Substitutions in a nanobody directed at ribosomal protein bS16

The target is bS16, a protein of the small ribosomal subunit, from Sandaracinaceae.

Target sequence: MVKIRLARAGSKKRPFYHIVVTDKQNARDGRFIEQIGLYDPSKPDADARVDQDRMAYWVGVGAQVSPRVLKVSRAAAGAQAQA

Starting nanobody: QVKLQESGGGLVQPGESLTLSCAVSVRDFSYYVLGWYRQAPGKQREMVASINTRGRTYYLDSVKGRFTVSRDNTKNTVKLQMNSLKPEDTAIYYCNAIWIYEGEIYQYWGQGTQVTVSS

A model of the two together, with the target as the first chain:
């Protein structure tokens, strides 16, 4: 089962998140199929980077998108019709 | 009421060509990632080709060099040119449109068009 989720990265004092595509089987090992974005919670959510084209590709092949990623995607300036 | 309507399927001989077309009745068509998927009997549906909002394409390895996906944002259509068809390309072909906007996933499928390549 393929999922799109936040994966913690950075340091303990300054954590941030990668938005990653994972197989449920491998998620506990920190492995992922593809990184499609970045989310830094210390900055405005609109600064998050989400590759909407890659997210749409994975949704089309059956990936489940976590609620946290959907929320970040809503806020992100990287939804780029805005280019 | 979004509607995706495939056309252009049929029965052909190996080596022949077909062009599939999908009319997509959505507002804001240019924001959708479009794709062609296929499902042969007894197999899972697989992505054959996709084209993103900027025109970048992706192809299944077994169809690269034979199939070409394109979009026309003025006519709200996505097409799949299928050249050098092989019996293993026999399947129902589905059009797909996906837009992820404001925390929502807008995904739509067509009903499919049969492509049969005689063996």
């Amino acid at each position: 089962m393929v999922k799109i989720r936040l994966a913690r990265a950075g340091s303990k004092k300054r954590p941030f998140y990668h938005i990653v595509v994972t197989d449920k089987q491998n998620a506990r090992d920190g492995r992922f199929i593809e990184q499609i974005g970045l989310y830094d919670p210390s900055k405005p959510d609109a600064d998050a980077r989400v590759d909407q084209d890659r997210m749409a590709y994975w949704v089309g092949v059956g990936a489940q998108v976590s609620p946290r990623v959907l929320k970040v995607s809503r806020a992100a300036a990287g939804a780029q019709a805005q280019a | 009421q979004v509607k995706l309507q495939e056309s252009g399927g049929g029965l052909v001989q190996p080596g022949e060509s077909l062009t599939l077309s999908c009319a997509v009745s959505v507002r804001d068509f240019s924001y959708y990632v479009l794709g062609w998927y296929r499902q042969a009997p007894g197999k899972q549906r697989e992505m054959v080709a996709s084209i993103n909002t900027r025109g970048r394409t992706y192809y299944l390895d077994s169809v690269k060099g034979r199939f070409t996906v394109s979009r026309d944002n003025t006519k709200n259509t996505v097409k799949l040119q299928m050249n050098s068809l092989k019996p293993e390309d026999t399947a129902i072909y589905y059009c797909n449109a996906i837009w992820i906007y404001e925390g929502e996933i807008y995904q739509y499928w067509g009903q499919g068009t049969q492509v049969t390549v005689s063996s």

The site comprises the target helix from Gln52 to Val61, nearby loop residues, and a later helix bearing Leu70 and Arg74. Numbering is sequential along each chain, not by an antibody scheme. Every structure and binding outcome here is computed, not measured. Each design is compared with its parent, the best design so far, and all substitutions are in the nanobody.

The first design is Y58F + I98M. Tyr58 in CDR2 grazes target Tyr57, while Ile98 in CDR3 rests against target Ala56 and Val59. Predicted affinity falls sharply. No reliable pose emerges, so either the missing hydroxyl or the longer, flexible methionine could be responsible.

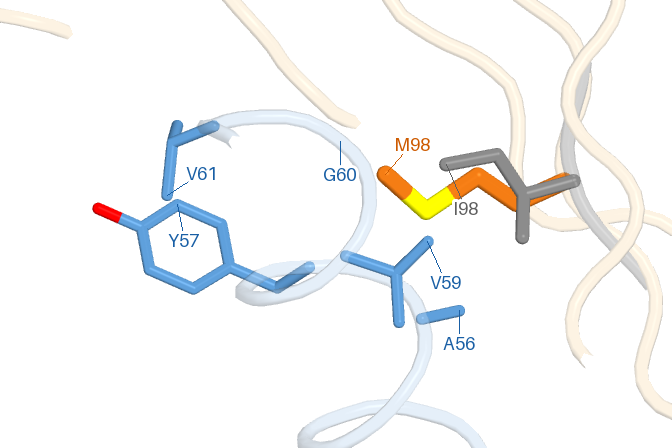
I98M overlaid on the parent's pose near target Ala56 and Val59, with the old side chain gray, the new one orange and target residues blue. Each close-up shows one of several predicted models, with close polar atoms joined by dashes; a bond that most other predictions lack is treated as absent in the text.

I98L + I100L alters Ile98 together with CDR3's Ile100, which lies against target Met55 and Ala56. The modelled interaction gets much weaker, and the nanobody's placement is uncertain. Leucine is just as hydrophobic but branches farther from the backbone, which suggests that shape matters here.

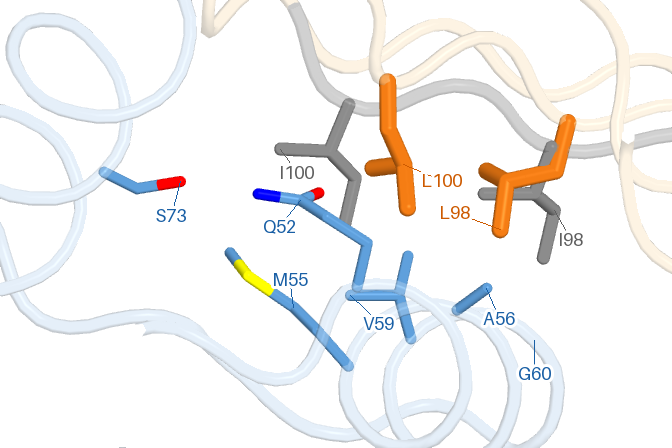
I98L and I100L near target Met55, Ala56 and Val59.

Y58F + I98L again changes the residues facing target Tyr57 and the Ala56/Val59 patch. It is predicted to diminish binding greatly, leaving no dependable pose. Both substitutions are conservative, but neither is tested alone.

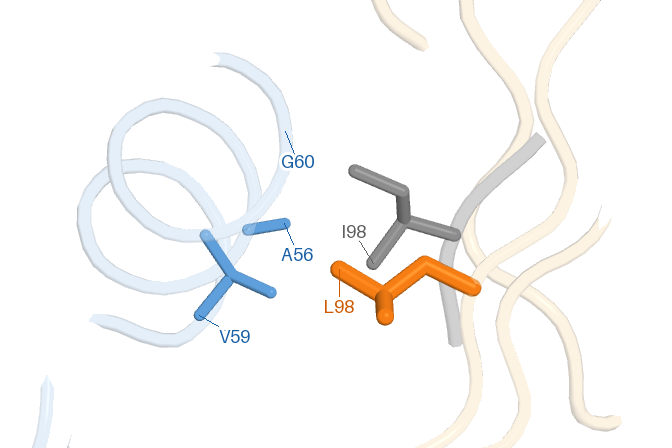
I98L beside target Ala56, Val59 and Gly60.

Y31N + I100L replaces CDR1's Tyr31, which has no persistent target contact, and Ile100, the neighbor of target Met55 and Ala56. Predicted affinity falls. The pose is unresolved, though Ile100's place in the interface makes it the likelier cause.

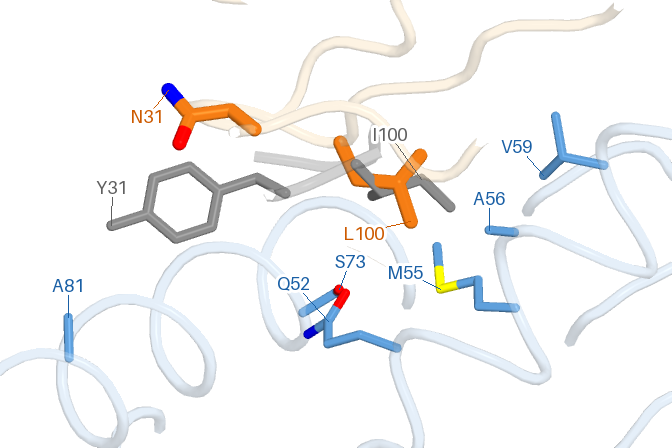
Y31N and I100L, with target Met55, Ala56 and Ala81.

G103V puts a side chain on a CDR3 glycine that skims target Leu70 and Arg74. The modelled interaction becomes far weaker, with no settled pose. Valine may crowd the helix or disfavor a backbone turn that glycine allows.

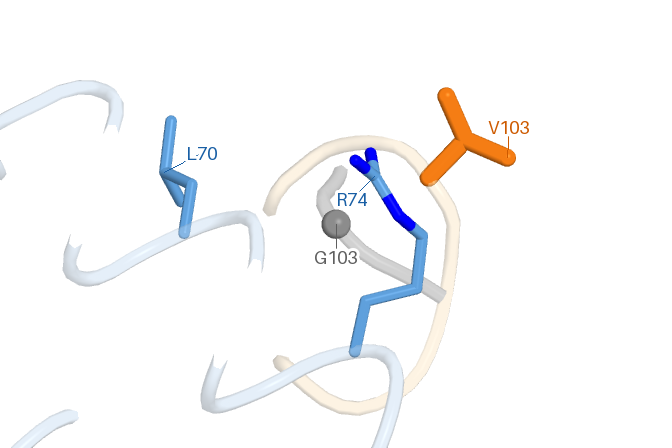
G103V near target Leu70 and Arg74.

In N52Y + I105M, the original CDR2 asparagine hydrogen-bonds to target Asp53, and the CDR3 isoleucine nestles among target Val59, Val65 and Leu70. Predicted affinity drops steeply. No trustworthy pose shows whether the bulky tyrosine or the reshaped hydrophobic contact matters more.

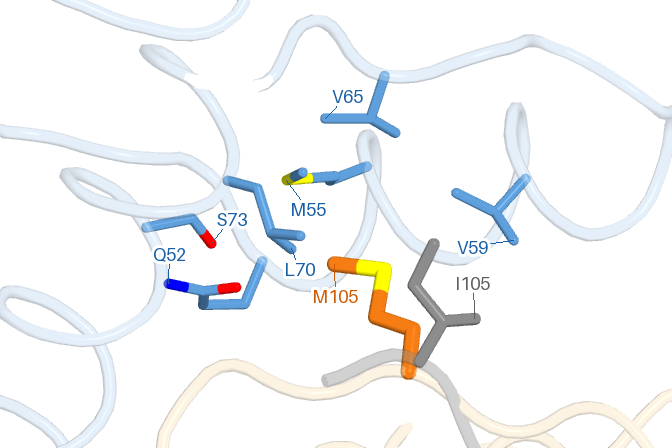
I105M among target Val59, Val65 and Leu70.

V33K replaces a CDR1 valine that sits against target Asp53 and Ala56. The substitution is predicted to diminish binding severely, and the pose becomes uncertain. Although lysine could in principle pair with the aspartate, a long, charged chain probably fits this close contact poorly.

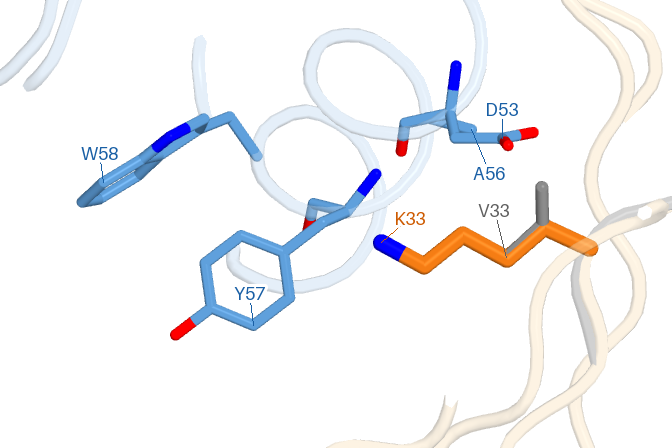
V33K overlaid on the parent's pose near target Asp53 and Ala56.

Y31V + R54I changes the noncontacting Tyr31 and CDR2's Arg54, which forms a salt bridge with target Asp53. The modelled interaction weakens greatly. No convincing pose remains, plausibly because isoleucine cannot supply the charge pair.

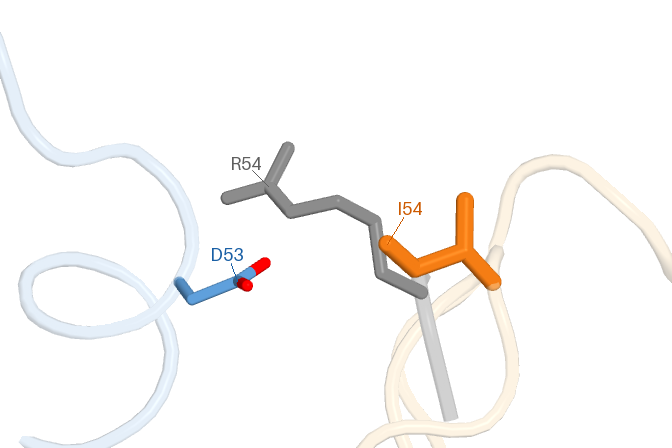
R54I beside target Asp53.

Y31K + R56K introduces lysines in CDR1 and CDR2, where neither original residue touches the target consistently. Predicted affinity rises, and this design becomes the parent. The lysines make no lasting contact either, although nanobody Thr53 now presses against target Asp53. The benefit may be indirect and cannot be assigned to either substitution.

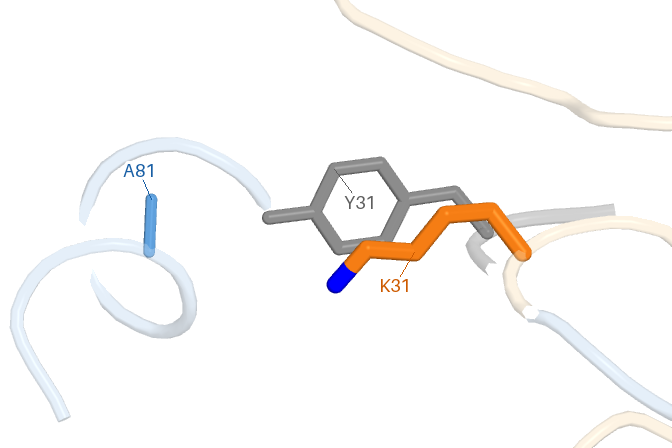
Y31K, with target Ala81.

Y32W + E102W replaces CDR1's Tyr32, which lacks a stable contact, and CDR3's Glu102, which brushes target Arg74. The modelled interaction gets stronger, and both tryptophans are carried forward. Trp102 forms a backbone hydrogen bond with target Arg74 and lies against Gly78, while nanobody Arg54 gains close contact with target Asp53. Trp32 makes no regular contact. A broad ring covering the helix at a glycine is a plausible explanation, though the pair is not separated.

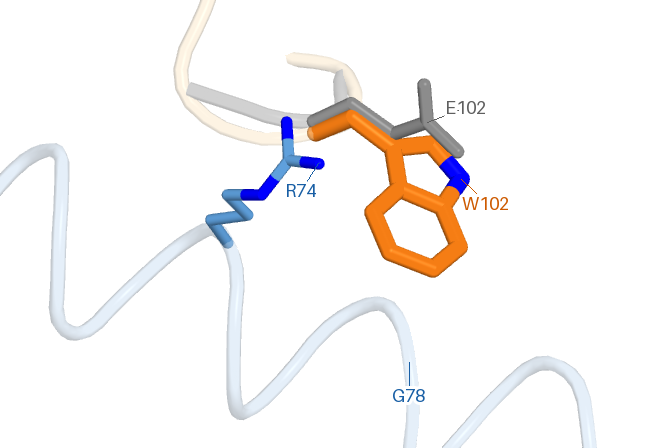
E102W near target Arg74 and Gly78.

Next comes R54Y + I100L. In this parent, nanobody Arg54 forms salt bridges with target Asp51 and Asp53, and Ile100 still meets target Met55 and Ala56. Predicted affinity falls a long way. Leu100 keeps both neighbors, but Tyr54 loses steady contact. Nanobody Asn52 gains a hydrogen bond to target Asp53, while Val33, Tyr37 and Met47 lose interactions with target Asp53, Gly60 and Val61, respectively. The missing charge probably contributes, although leucine may too.

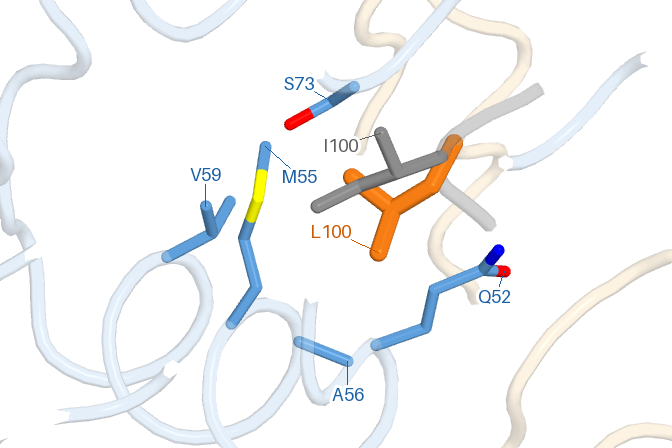
I100L near target Met55 and Ala56.

I98R changes only the isoleucine resting on target Ala56 and Val59. It is predicted to diminish binding drastically, and no reliable pose is found. A large, charged group probably suits this nonpolar patch poorly.

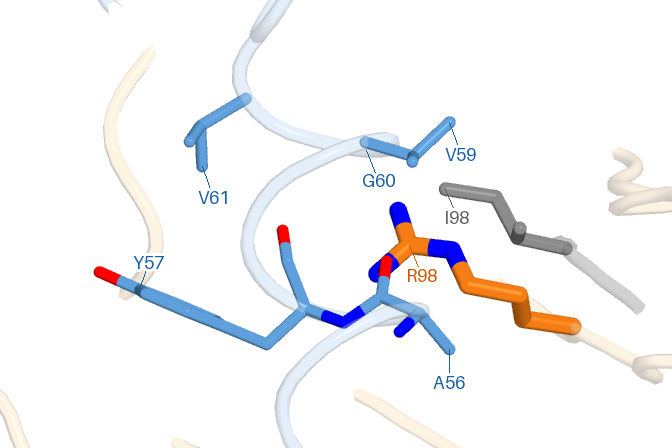
I98R near target Ala56, Val59 and Gly60.

V33I + N52T alters two residues in contact with target Asp53, the valine also touching Ala56. The modelled interaction gets much weaker. Without a secure pose the cause is unclear, but there may be little room for an added methyl or a new branch.

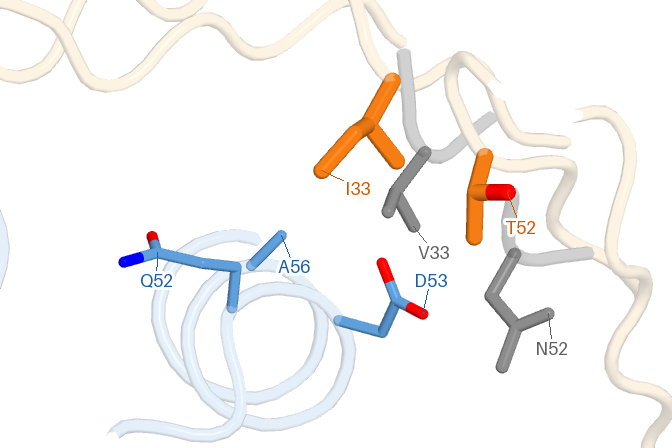
V33I and N52T around target Asp53 and Ala56.

Y58N + I98L revisits Ile98, on target Ala56 and Val59, along with Tyr58, which now hydrogen-bonds to target Arg54 and leans against it and Tyr57. Predicted affinity plunges, and the pose is ill defined. Asparagine lacks the ring's reach, but every design containing Leu98 has fared badly, so either could be the cause.

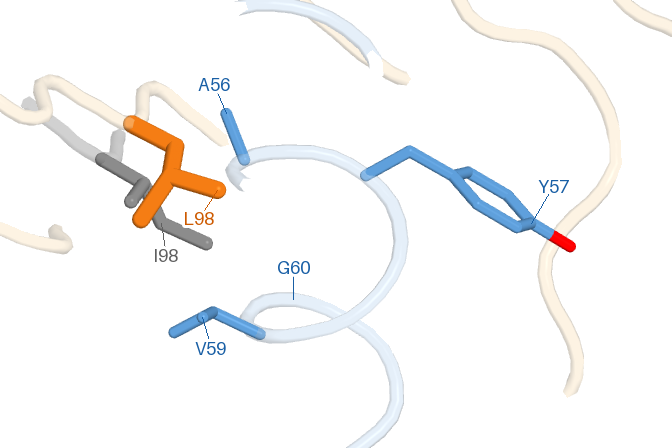
I98L near target Ala56, Tyr57 and Val59.

W99R replaces a CDR3 tryptophan with no sustained target contact. This substitution is predicted to boost binding and joins the parent. Arg99 does not engage the target steadily either, so the contacts do not explain the gain.

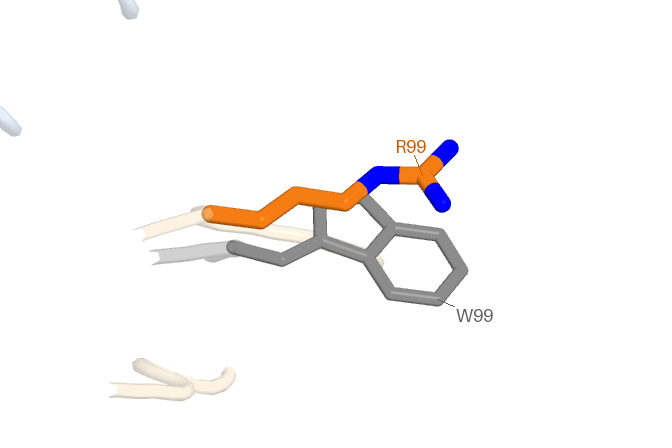
W99R, with no target residue close enough to draw.

G103T + Q107N changes two CDR3 residues in light contact with the target, Gly103 near Leu70, Ser73 and Arg74, and Gln107 near Val59 and Gly60. The modelled interaction weakens markedly, with no credible pose. Threonine is branched like the earlier valine and may cause the same difficulty, although Asn107 could contribute.

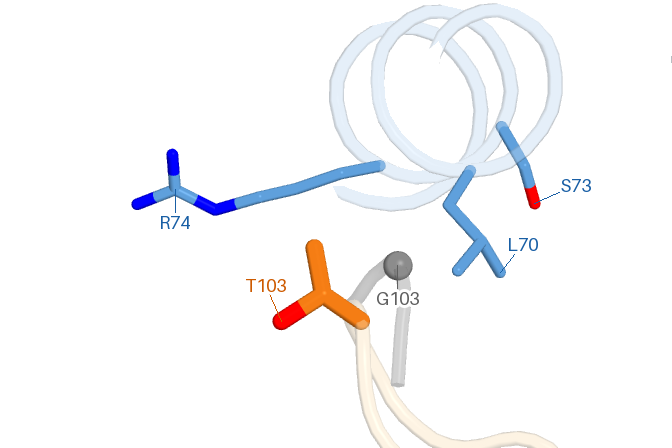
G103T near target Leu70, Ser73 and Arg74.

T53I + W102I acts on both helices. CDR2's Thr53 hydrogen-bonds to target Asp53 through backbone and side chain, while Trp102 has its backbone bond with target Arg74 and covers Ala77, Gly78 and Ala81. Predicted affinity falls heavily. Ile53 has no lasting contact, and Ile102 touches only target Arg74. Nanobody Asn52 and Tyr58 gain hydrogen bonds to target Asp53, but Val33, Tyr37 and Met47 again lose interactions. Removing the hydroxyl and the broad ring may each be costly.

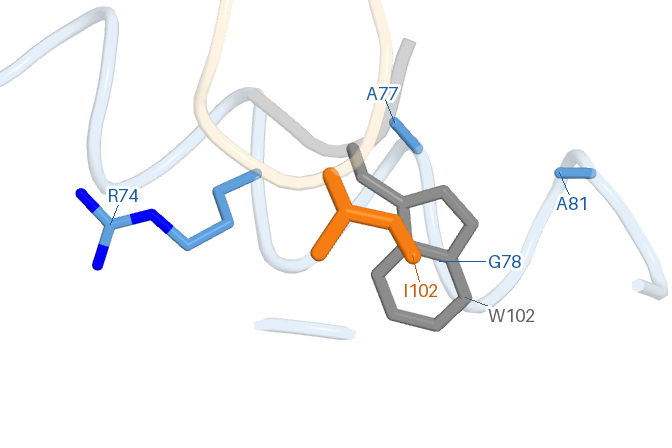
W102I near target Arg74, Ala77, Gly78 and Ala81.

The best design overall carries Y31K + Y32W + R56K + W99R + E102W. Its predicted binding is far stronger than that of the starting nanobody, and its interface is modelled with confidence.

Final nanobody: QVKLQESGGGLVQPGESLTLSCAVSVRDFSKWVLGWYRQAPGKQREMVASINTRGKTYYLDSVKGRFTVSRDNTKNTVKLQMNSLKPEDTAIYYCNAIRIYWGEIYQYWGQGTQVTVSS

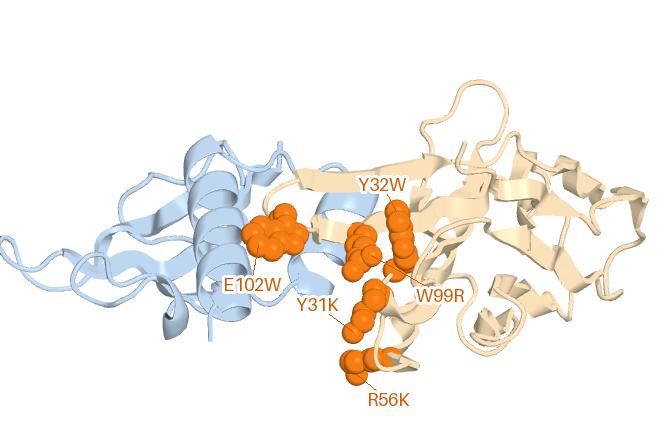
The final complex, with the target pale blue, the nanobody pale orange and the substituted side chains as orange spheres.

The predictions favor a closely fitted hydrophobic center, with nanobody Ile98, Ile100 and Ile105 covering target Met55, Ala56, Val59, Val65 and Leu70, and a compact Val33 against target Asp53 and Ala56. Target Asp53 appears to want a small polar neighbor, a hydroxyl and a positive charge, supplied by nanobody Asn52, Thr53 and Arg54. Around this center, nanobody Tyr58 hydrogen-bonds to target Arg54, framework Tyr37 bonds to the backbone of target Gly60, and framework Met47 meets target Tyr57 and Val61. On the later helix, the favored arrangement is a broad aromatic at nanobody position 102 over target Ala77, Gly78 and Ala81, followed by glycine at 103.

The predictions argue against charge at nanobody positions 33 and 98, branched side chains at 103, and loss of the polar groups facing target Asp53. Even isoleucine-to-leucine exchanges in the center appear risky, although they are tested only in combinations. Noncontacting nanobody positions 31, 32, 56 and 99 offer more freedom, accepting basic residues or, at 32, a larger aromatic.